Side-chain changes in an antibody Fv against an Actinomycetes carrier protein

A single arginine stands out on the largely acidic, helical site of the target, a carrier domain-containing protein from Actinomycetes. The structures and binding effects described here, however plausible, are computed and have not been measured.

Target sequence: MSNSVTSASAASFADVVLALLVDKYEAPAETTSVDTDFESIGFDSLILVEVAVDLSRQYGVEVADDELQEAGTALGVAELLVAKGAAA

Starting Fv: VH: EVQLVQSGAEVKKPGESLKISCKGSGYTSTSNLIGWVRQMPGKGLEWMGIIDVNYSDTRYSPSFQGQVTISADKSITTAYLQWSSLKASDTAMYYCARVDWLGGKLHLHWGQGTLVTVSS VL: DIVMTQTPLSSPVTLGQPASISCRSSQSLVIYTGDNALYWLQQRPGQPPRLLIYEASNRYSGVPDRFSGSGAGTDFTLKISRVEAEDVGVYYCMQGRQLLFTFGGGTKVEIK

Computed backbone of the complex, before any changes:
Amino acid sequence: MSNSVTSASAASFADVVLALLVDKYEAPAETTSVDTDFESIGFDSLILVEVAVDLSRQYGVEVADDELQEAGTALGVAELLVAKGAAA
Amino acid sequence: EVQLVQSGAEVKKPGESLKISCKGSGYTSTSNLIGWVRQMPGKGLEWMGIIDVNYSDTRYSPSFQGQVTISADKSITTAYLQWSSLKASDTAMYYCARVDWLGGKLHLHWGQGTLVTVSS
Amino acid sequence: DIVMTQTPLSSPVTLGQPASISCRSSQSLVIYTGDNALYWLQQRPGQPPRLLIYEASNRYSGVPDRFSGSGAGTDFTLKISRVEAEDVGVYYCMQGRQLLFTFGGGTKVEIK
């Protein structure tokens, strides 16, 4: 049964999303957490397009950049992915 | 259906300014990425830059950074390419293209092109 | 920047004969799924370009099966098995690994 952000699946996913942002998209590792707003680390909509494409390919779900804008954080993105039926 | 309609051909002199447009229709607002592509006479295609029309975030190819301005007006679904001071070497065909990702599969939808001629 | 290099610059071909176009990238185009972010475009005289091949080897809808793509990593090939009059134009490879795409220099296919 899939639950809120506190489920083990969502928590696992948030760490995976965060790792993608740090490793590929150069989010500053020491100041970026799963709760960090994308805007505060200088991510614009074009970076979120690239992230959305990566996530869509990786998990076989359709994720759009405006959905990542609304999610706002790695944790929000993880919750979005769980809601779309993805699993970490 | 996706349609991109570009402004008409331009004949200009060196030193003049110019702003050409690309108006989109027939697609959803989930993603609205417009790229500009230059094709000099008898030459190949060059991506100049890309803009997200919804947020006005832009990214330029290094060789075009500082040479042109890409902008957008979200309210009329239009992207622009502009020069503050044209050079003869700016003579080219300019295409806009919508970059559309559908489930990770790339689609490009092209405007008809705008021919810009810059000569004395 | 990922630099794309195409050869040949010009490919004059007798009708019905094959054509082969090579494309090399300065960096690997492999993405984490194992696919290659390499695309082929066709530009017929006086027209905008159109996509032919995605992810190195897959044809877009409506593209004839005489067009085939192959290769991986940094080396890619487009083949036209039997060139027809409608195939005249310029062909470009394009990397789609990084959002701001880059084109190869183009290969002009013409009937001799």
């Amino acid at each position: 049964m899939s639950n809120s952000v506190t489920s083990a699946s969502a928590a696992s996913f948030a760490d995976v999303v965060l790792a993608l942002l740090v490793d590929k998209y150069e989010a500053p590792a020491e100041t970026t957490s799963v709760d960090t707003d994308f805007e505060s680390i200088g991510f614009d909509s074009l970076i979120l397009v690239e992230v959305a494409v990566d996530l869509s390919r990786q998990y076989g779900v359709e994720v759009a950049d405006d959905e990542l804008q609304e999610a706002g954080t790695a944790l929000g993105v993880a919750e979005l992915l769980v809601a779309k039926g993805a699993a970490a | 259906e996706v349609q991109l309609v570009q402004s008409g051909a331009e004949v200009k002199k060196p030193g003049e300014s110019l702003k050409i447009s690309c108006k989109g229709s027939g697609y959803t607002s989930t993603s609205n990425l417009i790229g500009w592509v230059r094709q000099m006479p008898g030459k190949g295609l060059e991506w100049m830059g890309i803009i997200d029309v919804n947020y006005s975030d832009t990214r330029y190819s290094p060789s075009f950074q500082g040479q042109v301005t890409i902008s957008a007006d979200k309210s009329i679904t239009t992207a622009y390419l502009q020069w503050s001071s044209l050079k003869a070497s700016d003579t080219a065909m300019y295409y806009c293209a919508r970059v559309d990702w559908l489930g990770g599969k790339l689609h490009l939808h092209w405007g008809q092109g705008t021919l810009v001629t810059v000569s004395s | 920047d990922i630099v794309m290099t195409q050869t040949p610059l010009s490919s004059p071909v007798t009708l019905g004969q094959p054509a082969s176009i090579s494309c090399r990238s300065s960096q690997s185009l492999v993405i984490y799924t194992g696919d290659n972010a390499l695309y082929w475009l066709q530009q017929r005289p006086g027209q905008p370009p159109r996509l032919l091949i995605y992810e190195a080897s897959n044809r877009y809808s409506g593209v004839p099966d005489r067009f085939s793509g192959s290769g991986a990593g940094t080396d890619f090939t487009l083949k036209i098995s039997r060139v027809e009059a409608e195939d005249v134009g310029v062909y470009y490879c394009m990397q789609g690994r990084q959002l701001l795409f880059t084109f190869g220099g183009g290969t002009k296919v013409e009937i001799k």

Numbering is sequential along each chain. At the start, the heavy chain covers target Ser45, Leu46, Val49 and Val53, while the light chain gathers mainly around target Arg57. Each round modifies the incumbent, the best design so far.

Round 1 combines light-chain Tyr32→Ser and Thr33→Leu in CDR-L1. Both original residues touch target Arg57, and the tyrosine also meets Gln58 and hydrogen-bonds to the Asp54 backbone. With this variant, interaction is predicted to be favoured, and it becomes the incumbent. Both new residues rest against target Gln58. The loop may fit better without the bulky ring, but neither change can be credited alone.

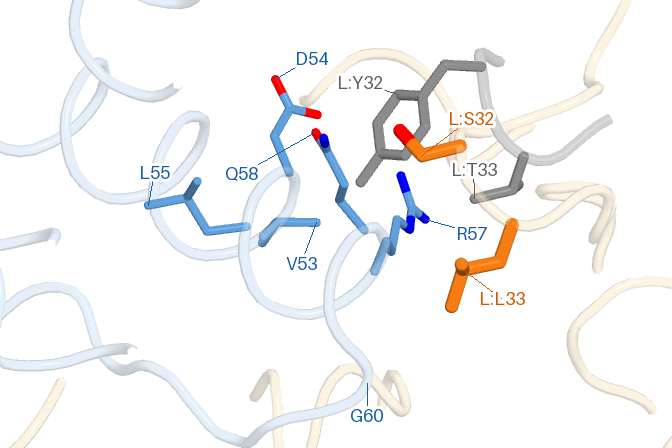
Light-chain Tyr32→Ser and Thr33→Leu near target Asp54, Arg57 and Gln58, with old side chains gray, new ones orange and target residues blue. Only one of the repeated predictions is pictured each time, with dashes for its possible hydrogen bonds; only those that persist from model to model count as bonds in the text.

Round 2 makes heavy-chain Gly103→Ser in CDR-H3, where the glycine grazes target Glu62. Following this change, the target is expected to be bound about as well as by the incumbent, which stays. Serine hydrogen-bonds to Glu62, perhaps gaining little over the water it displaces.

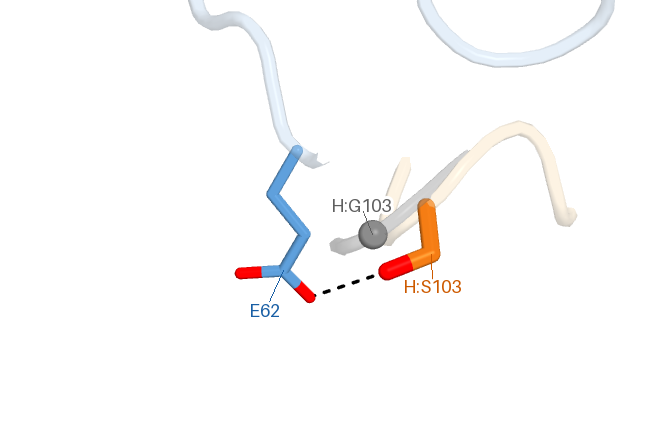
Heavy-chain Gly103→Ser beside target Glu62.

Round 3 considers heavy-chain Thr30→Ser in CDR-H1, at the fringe of target Asp65 and Asp66. The change tends to leave predicted binding alone and is not kept. Serine hydrogen-bonds to Asp66, but such a peripheral bond may be worth little.

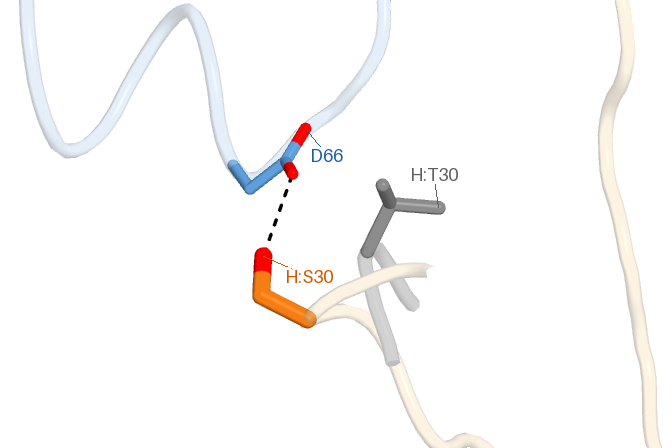
Heavy-chain Thr30→Ser beside target Asp66.

Round 4 pairs heavy-chain Ile50→Tyr and Tyr55→Asn in CDR-H2. The isoleucine brushes target Leu46, and the original tyrosine lies against Ser45. Under this variant, modelled interaction is disfavoured, and the pair is dropped. The new tyrosine reaches Leu46 and asparagine hydrogen-bonds to Ser45, but those target residues lose packing from light-chain Leu99 and heavy-chain Asp52, respectively. The gains may come at the neighbours' expense.

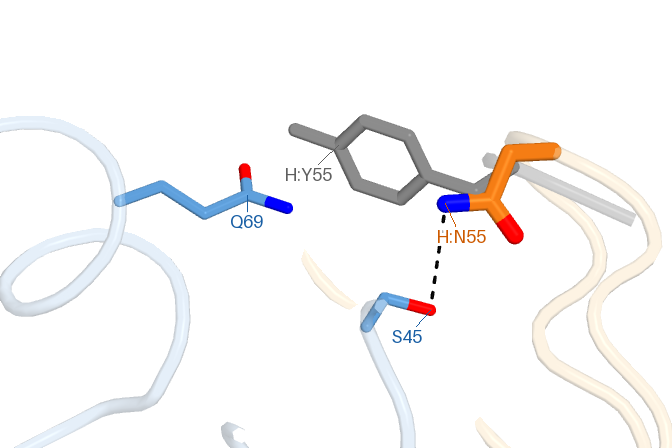
Heavy-chain Tyr55→Asn with target Ser45 and Gln69.

Round 5 introduces heavy-chain Arg59→Trp and Leu102→Asn. The CDR-H2 arginine lies on target Leu46 and forms a salt bridge with Glu50, while the CDR-H3 leucine has no steady contact. After these changes, predicted binding is far worse than the incumbent's, and both are discarded. No reliable pose emerges, so contacts cannot explain the result, although tryptophan cannot supply the salt bridge.

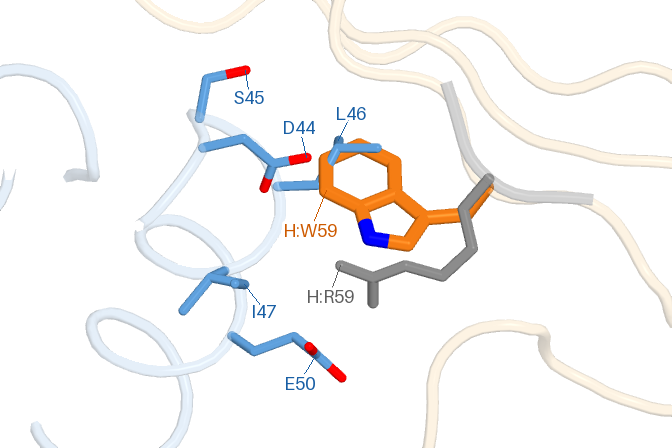
Heavy-chain Arg59→Trp, laid onto the incumbent's pose, near target Asp44, Leu46 and Glu50.

Round 6 takes light-chain Leu99→Phe in CDR-L3, where leucine contacts target Leu46 and Glu50. The change has little effect on computed binding and is not retained. Phenylalanine meets Val49 and Glu50, with a backbone hydrogen bond to the latter, apparently trading one hydrophobic contact for another.

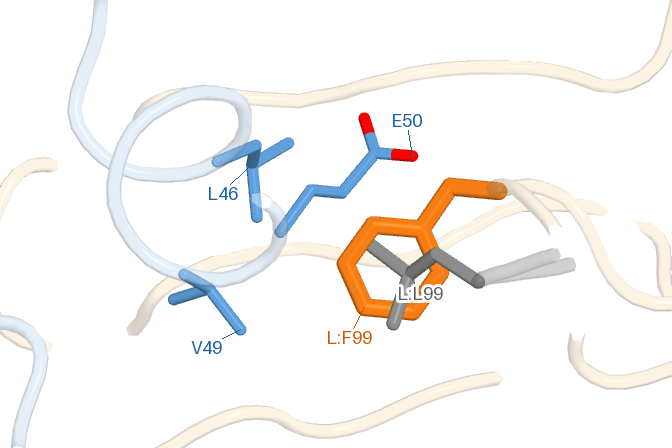
Light-chain Leu99→Phe with target Leu46, Val49 and Glu50.

Round 7 joins heavy-chain Thr30→His and Asp57→Arg. The threonine skims target Asp65 and Asp66, while the CDR-H2 aspartate touches Asp44 and Leu46 and hydrogen-bonds to the side chain and backbone of Ser45. In this variant, interaction is predicted to be strongly disfavoured, and the incumbent stands. Histidine contacts target Ala64 and Asp66, but arginine scarcely reaches Ser45 or Leu46. Losing the Ser45 bonds is a likely cause, though the changes are not separated.

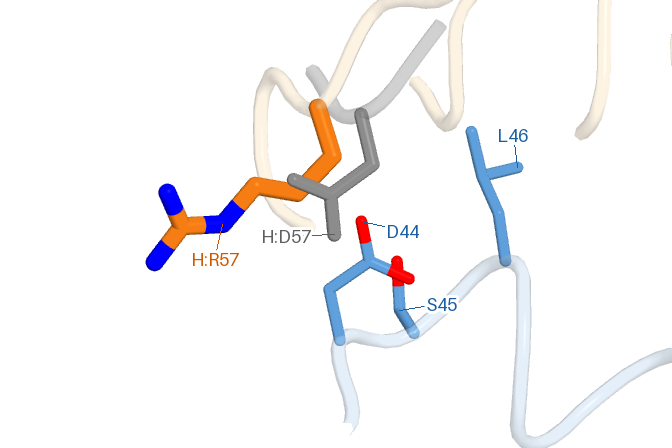
Heavy-chain Asp57→Arg with target Asp44, Ser45 and Leu46.

Round 8 applies heavy-chain Tyr55→Pro and Arg59→Tyr, replacing a ring on target Ser45 and the arginine on Leu46 and Glu50. Following both, the target is expected to be bound far worse than by the incumbent, so neither is kept. The complex cannot be placed with confidence. Proline might distort the loop, and tyrosine lacks the charge to pair with Glu50.

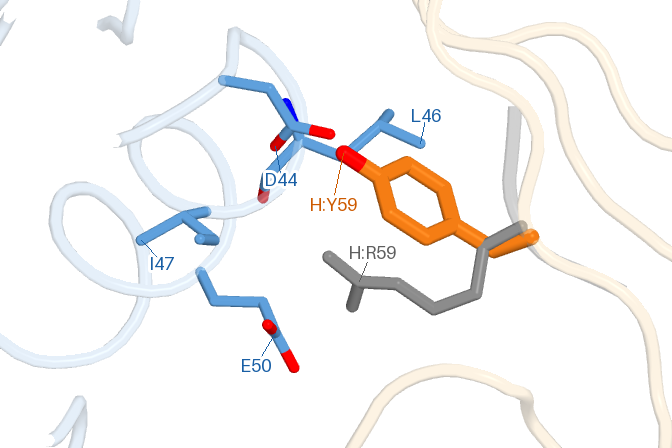
Heavy-chain Arg59→Tyr, laid onto the incumbent's pose, near target Leu46 and Glu50.

Round 9 tests heavy-chain Leu33→Asp and light-chain Leu33→Ala, whose leucines touch target Val49 and Gln58, respectively. The pair worsens modelled binding and is set aside. Aspartate only grazes target Leu46 and Val49, and alanine holds no steady contact. A charge beside hydrophobic residues is probably costly, though either loss of packing could contribute.

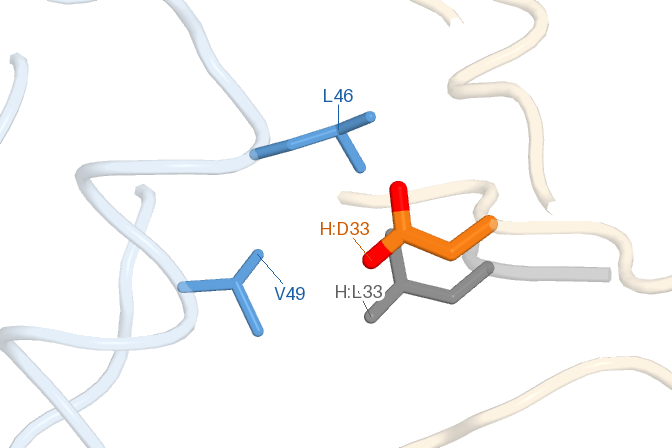
Heavy-chain Leu33→Asp with target Leu46 and Val49.

Round 10 makes light-chain Ile31→Leu in CDR-L1, against target Arg57. Under this variant, predicted interaction is essentially unaffected, and isoleucine stays. Leucine keeps the contact, suggesting that either shape suits the arginine's aliphatic stem.

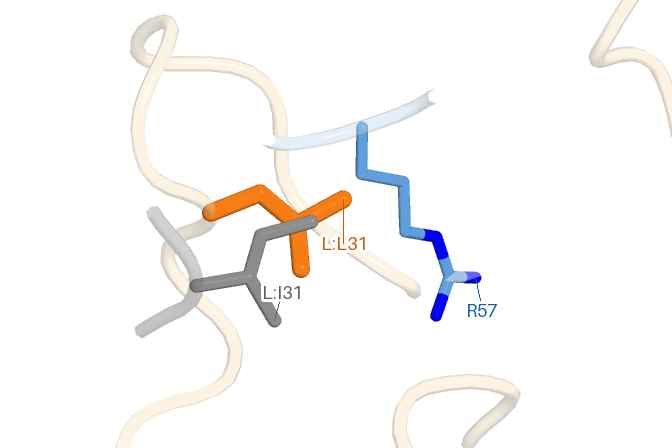
Light-chain Ile31→Leu beside target Arg57.

Round 11 combines heavy-chain Ser29→Thr and Asp57→Asn. The serine has no steady contact, whereas the aspartate bonds to target Ser45 beside Asp44 and Leu46. After these changes, computed binding roughly matches that of the incumbent, which remains. Threonine stays unengaged, and asparagine keeps the packing and the bond to the Ser45 side chain. Relief of repulsion from Asp44 may offset the lost backbone bond.

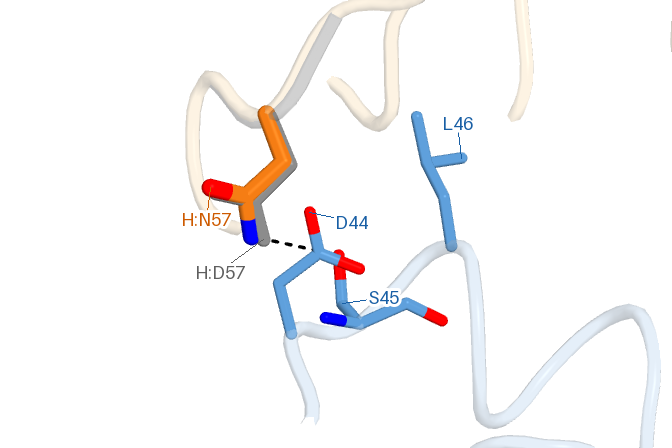
Heavy-chain Asp57→Asn with target Asp44, Ser45 and Leu46.

Round 12 considers heavy-chain Arg59→Ile, at the position touching target Leu46 and Glu50. The change weakens predicted binding and is dropped. Isoleucine still covers Leu46 but forms no salt bridge, which points to the Glu50 pairing as the arginine's advantage, consistent with the tryptophan and tyrosine variants.

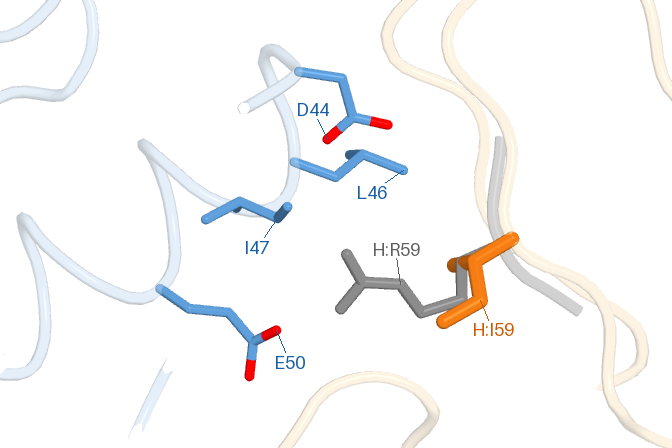
Heavy-chain Arg59→Ile near target Leu46 and Glu50.

Round 13 introduces heavy-chain Gly104→Val in CDR-H3, where glycine just reaches target Ser56. With this variant, modelled interaction is favoured, and it becomes the incumbent. Valine lies against target Arg57, which gains a hydrogen bond to the light-chain Arg97 backbone and loses one to light-chain Tyr39. Heavy-chain Trp101 adds contact with target Val49, and heavy-chain Ile50 replaces light-chain Leu99 on target Leu46. The branched side chain plausibly fills space beside the arginine and resettles the interface.

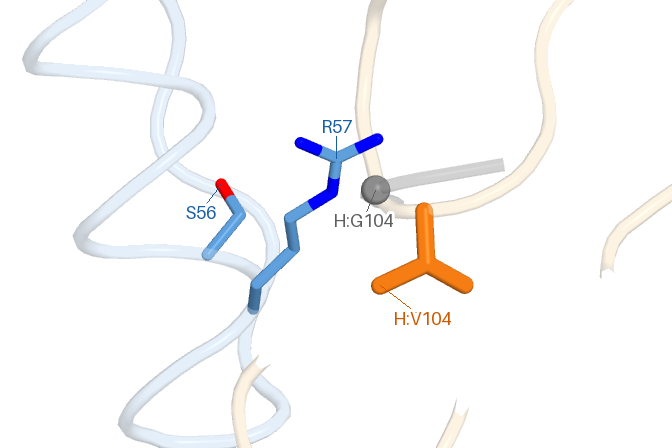
Heavy-chain Gly104→Val with target Ser56 and Arg57.

Round 14 pairs heavy-chain Gly103→Asn with light-chain Leu33→Asp. The glycine now brushes target Ser56 and Glu62, and the leucine skims Arg57, Gln58 and Gly60. Following both, the target is expected to be bound about as well as by the incumbent, which stays. Asparagine hardly engages. Aspartate contacts Arg57, but the arginine loses its bonds to the light-chain Gly96 and Arg97 backbones, so gains and losses may cancel.

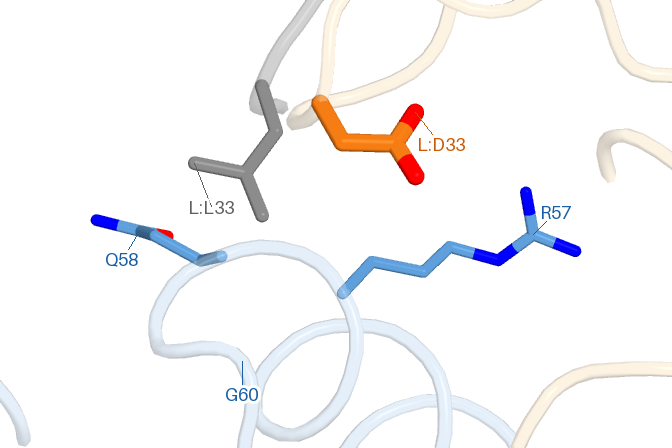
Light-chain Leu33→Asp with target Arg57, Gln58 and Gly60.

Round 15 repeats heavy-chain Gly103→Ser, now beside the valine, with the glycine grazing target Ser56 and Glu62. The change again leaves predicted binding much the same and is not kept. Serine now rests on Ser56, suggesting a tolerant position that contributes little.

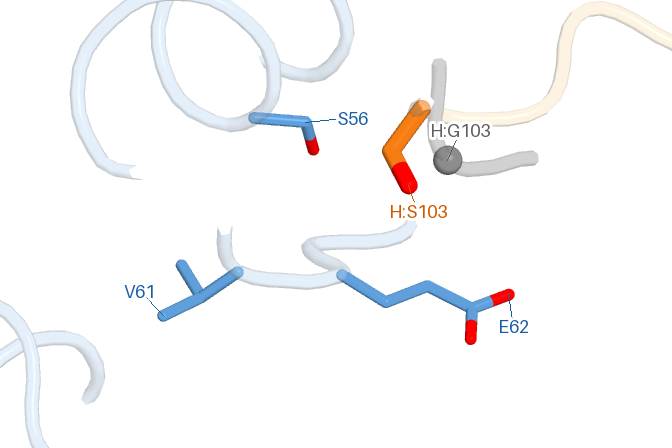
Heavy-chain Gly103→Ser with target Ser56, Val61 and Glu62.

Round 16 applies heavy-chain Leu102→Arg and light-chain Gln98→Asn. The leucine now lies on target Glu62 and Ala64, and the CDR-L3 glutamine brushes Glu50. Under this variant, computed interaction is about unchanged, and the incumbent stands. Arginine keeps Ala64 and forms a salt bridge with target Asp66, while asparagine contacts Glu50. The cost of desolvating the charges may absorb the gain.

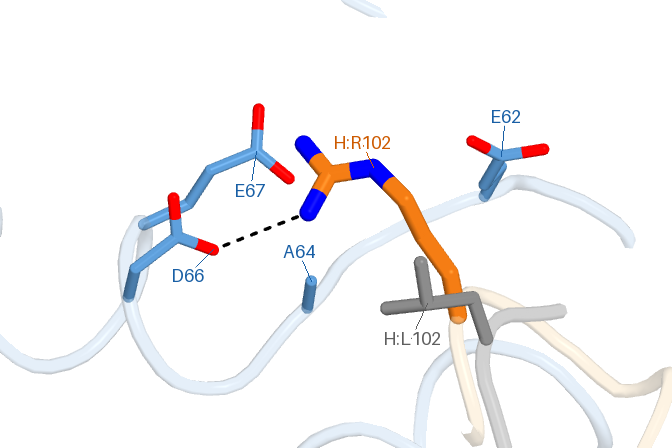
Heavy-chain Leu102→Arg near target Glu62, Ala64 and Asp66.

The best design overall carries light-chain Tyr32→Ser and Thr33→Leu with heavy-chain Gly104→Val. It is predicted to bind far better than the start, through a confidently modelled interface.

Final Fv: VH: EVQLVQSGAEVKKPGESLKISCKGSGYTSTSNLIGWVRQMPGKGLEWMGIIDVNYSDTRYSPSFQGQVTISADKSITTAYLQWSSLKASDTAMYYCARVDWLGVKLHLHWGQGTLVTVSS VL: DIVMTQTPLSSPVTLGQPASISCRSSQSLVISLGDNALYWLQQRPGQPPRLLIYEASNRYSGVPDRFSGSGAGTDFTLKISRVEAEDVGVYYCMQGRQLLFTFGGGTKVEIK

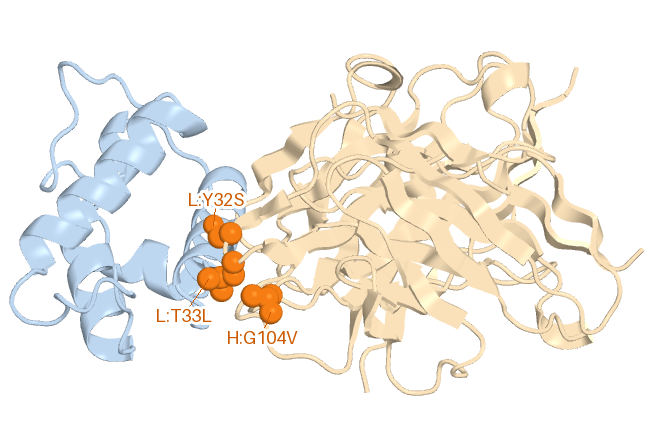
The final complex, with the target pale blue, the binder pale orange and side chains that differ from the start as orange spheres.

The predictions favour a binder that surrounds target Arg57 with compact side chains and backbone hydrogen bonds. Heavy-chain Val104, an aliphatic residue at light-chain position 31 and light-chain Ser32 (introduced together with Leu33) supply the packing, and the CDR-L3 backbone supplies the bonds. They also favour heavy-chain Arg59 paired with target Glu50, and a short hydrogen-bonding residue, aspartate or asparagine, at heavy-chain position 57, which joins heavy-chain Asp52 and Tyr55 around target Ser45. Between these polar anchors, hydrophobic heavy-chain Leu33, Ile50 and Trp101 cover target Leu46, Val49 and Val53.

The clearest thing to avoid is replacing heavy-chain Arg59 with a hydrophobic or aromatic residue. On the weaker evidence of paired changes, the predictions also discourage heavy-chain arginine at 57, aspartate at 33, proline at 55, and tyrosine at 50 together with asparagine at 55. Extra polar bonds to target Glu62 or Asp66 at the acidic rim bring no clear predicted gain.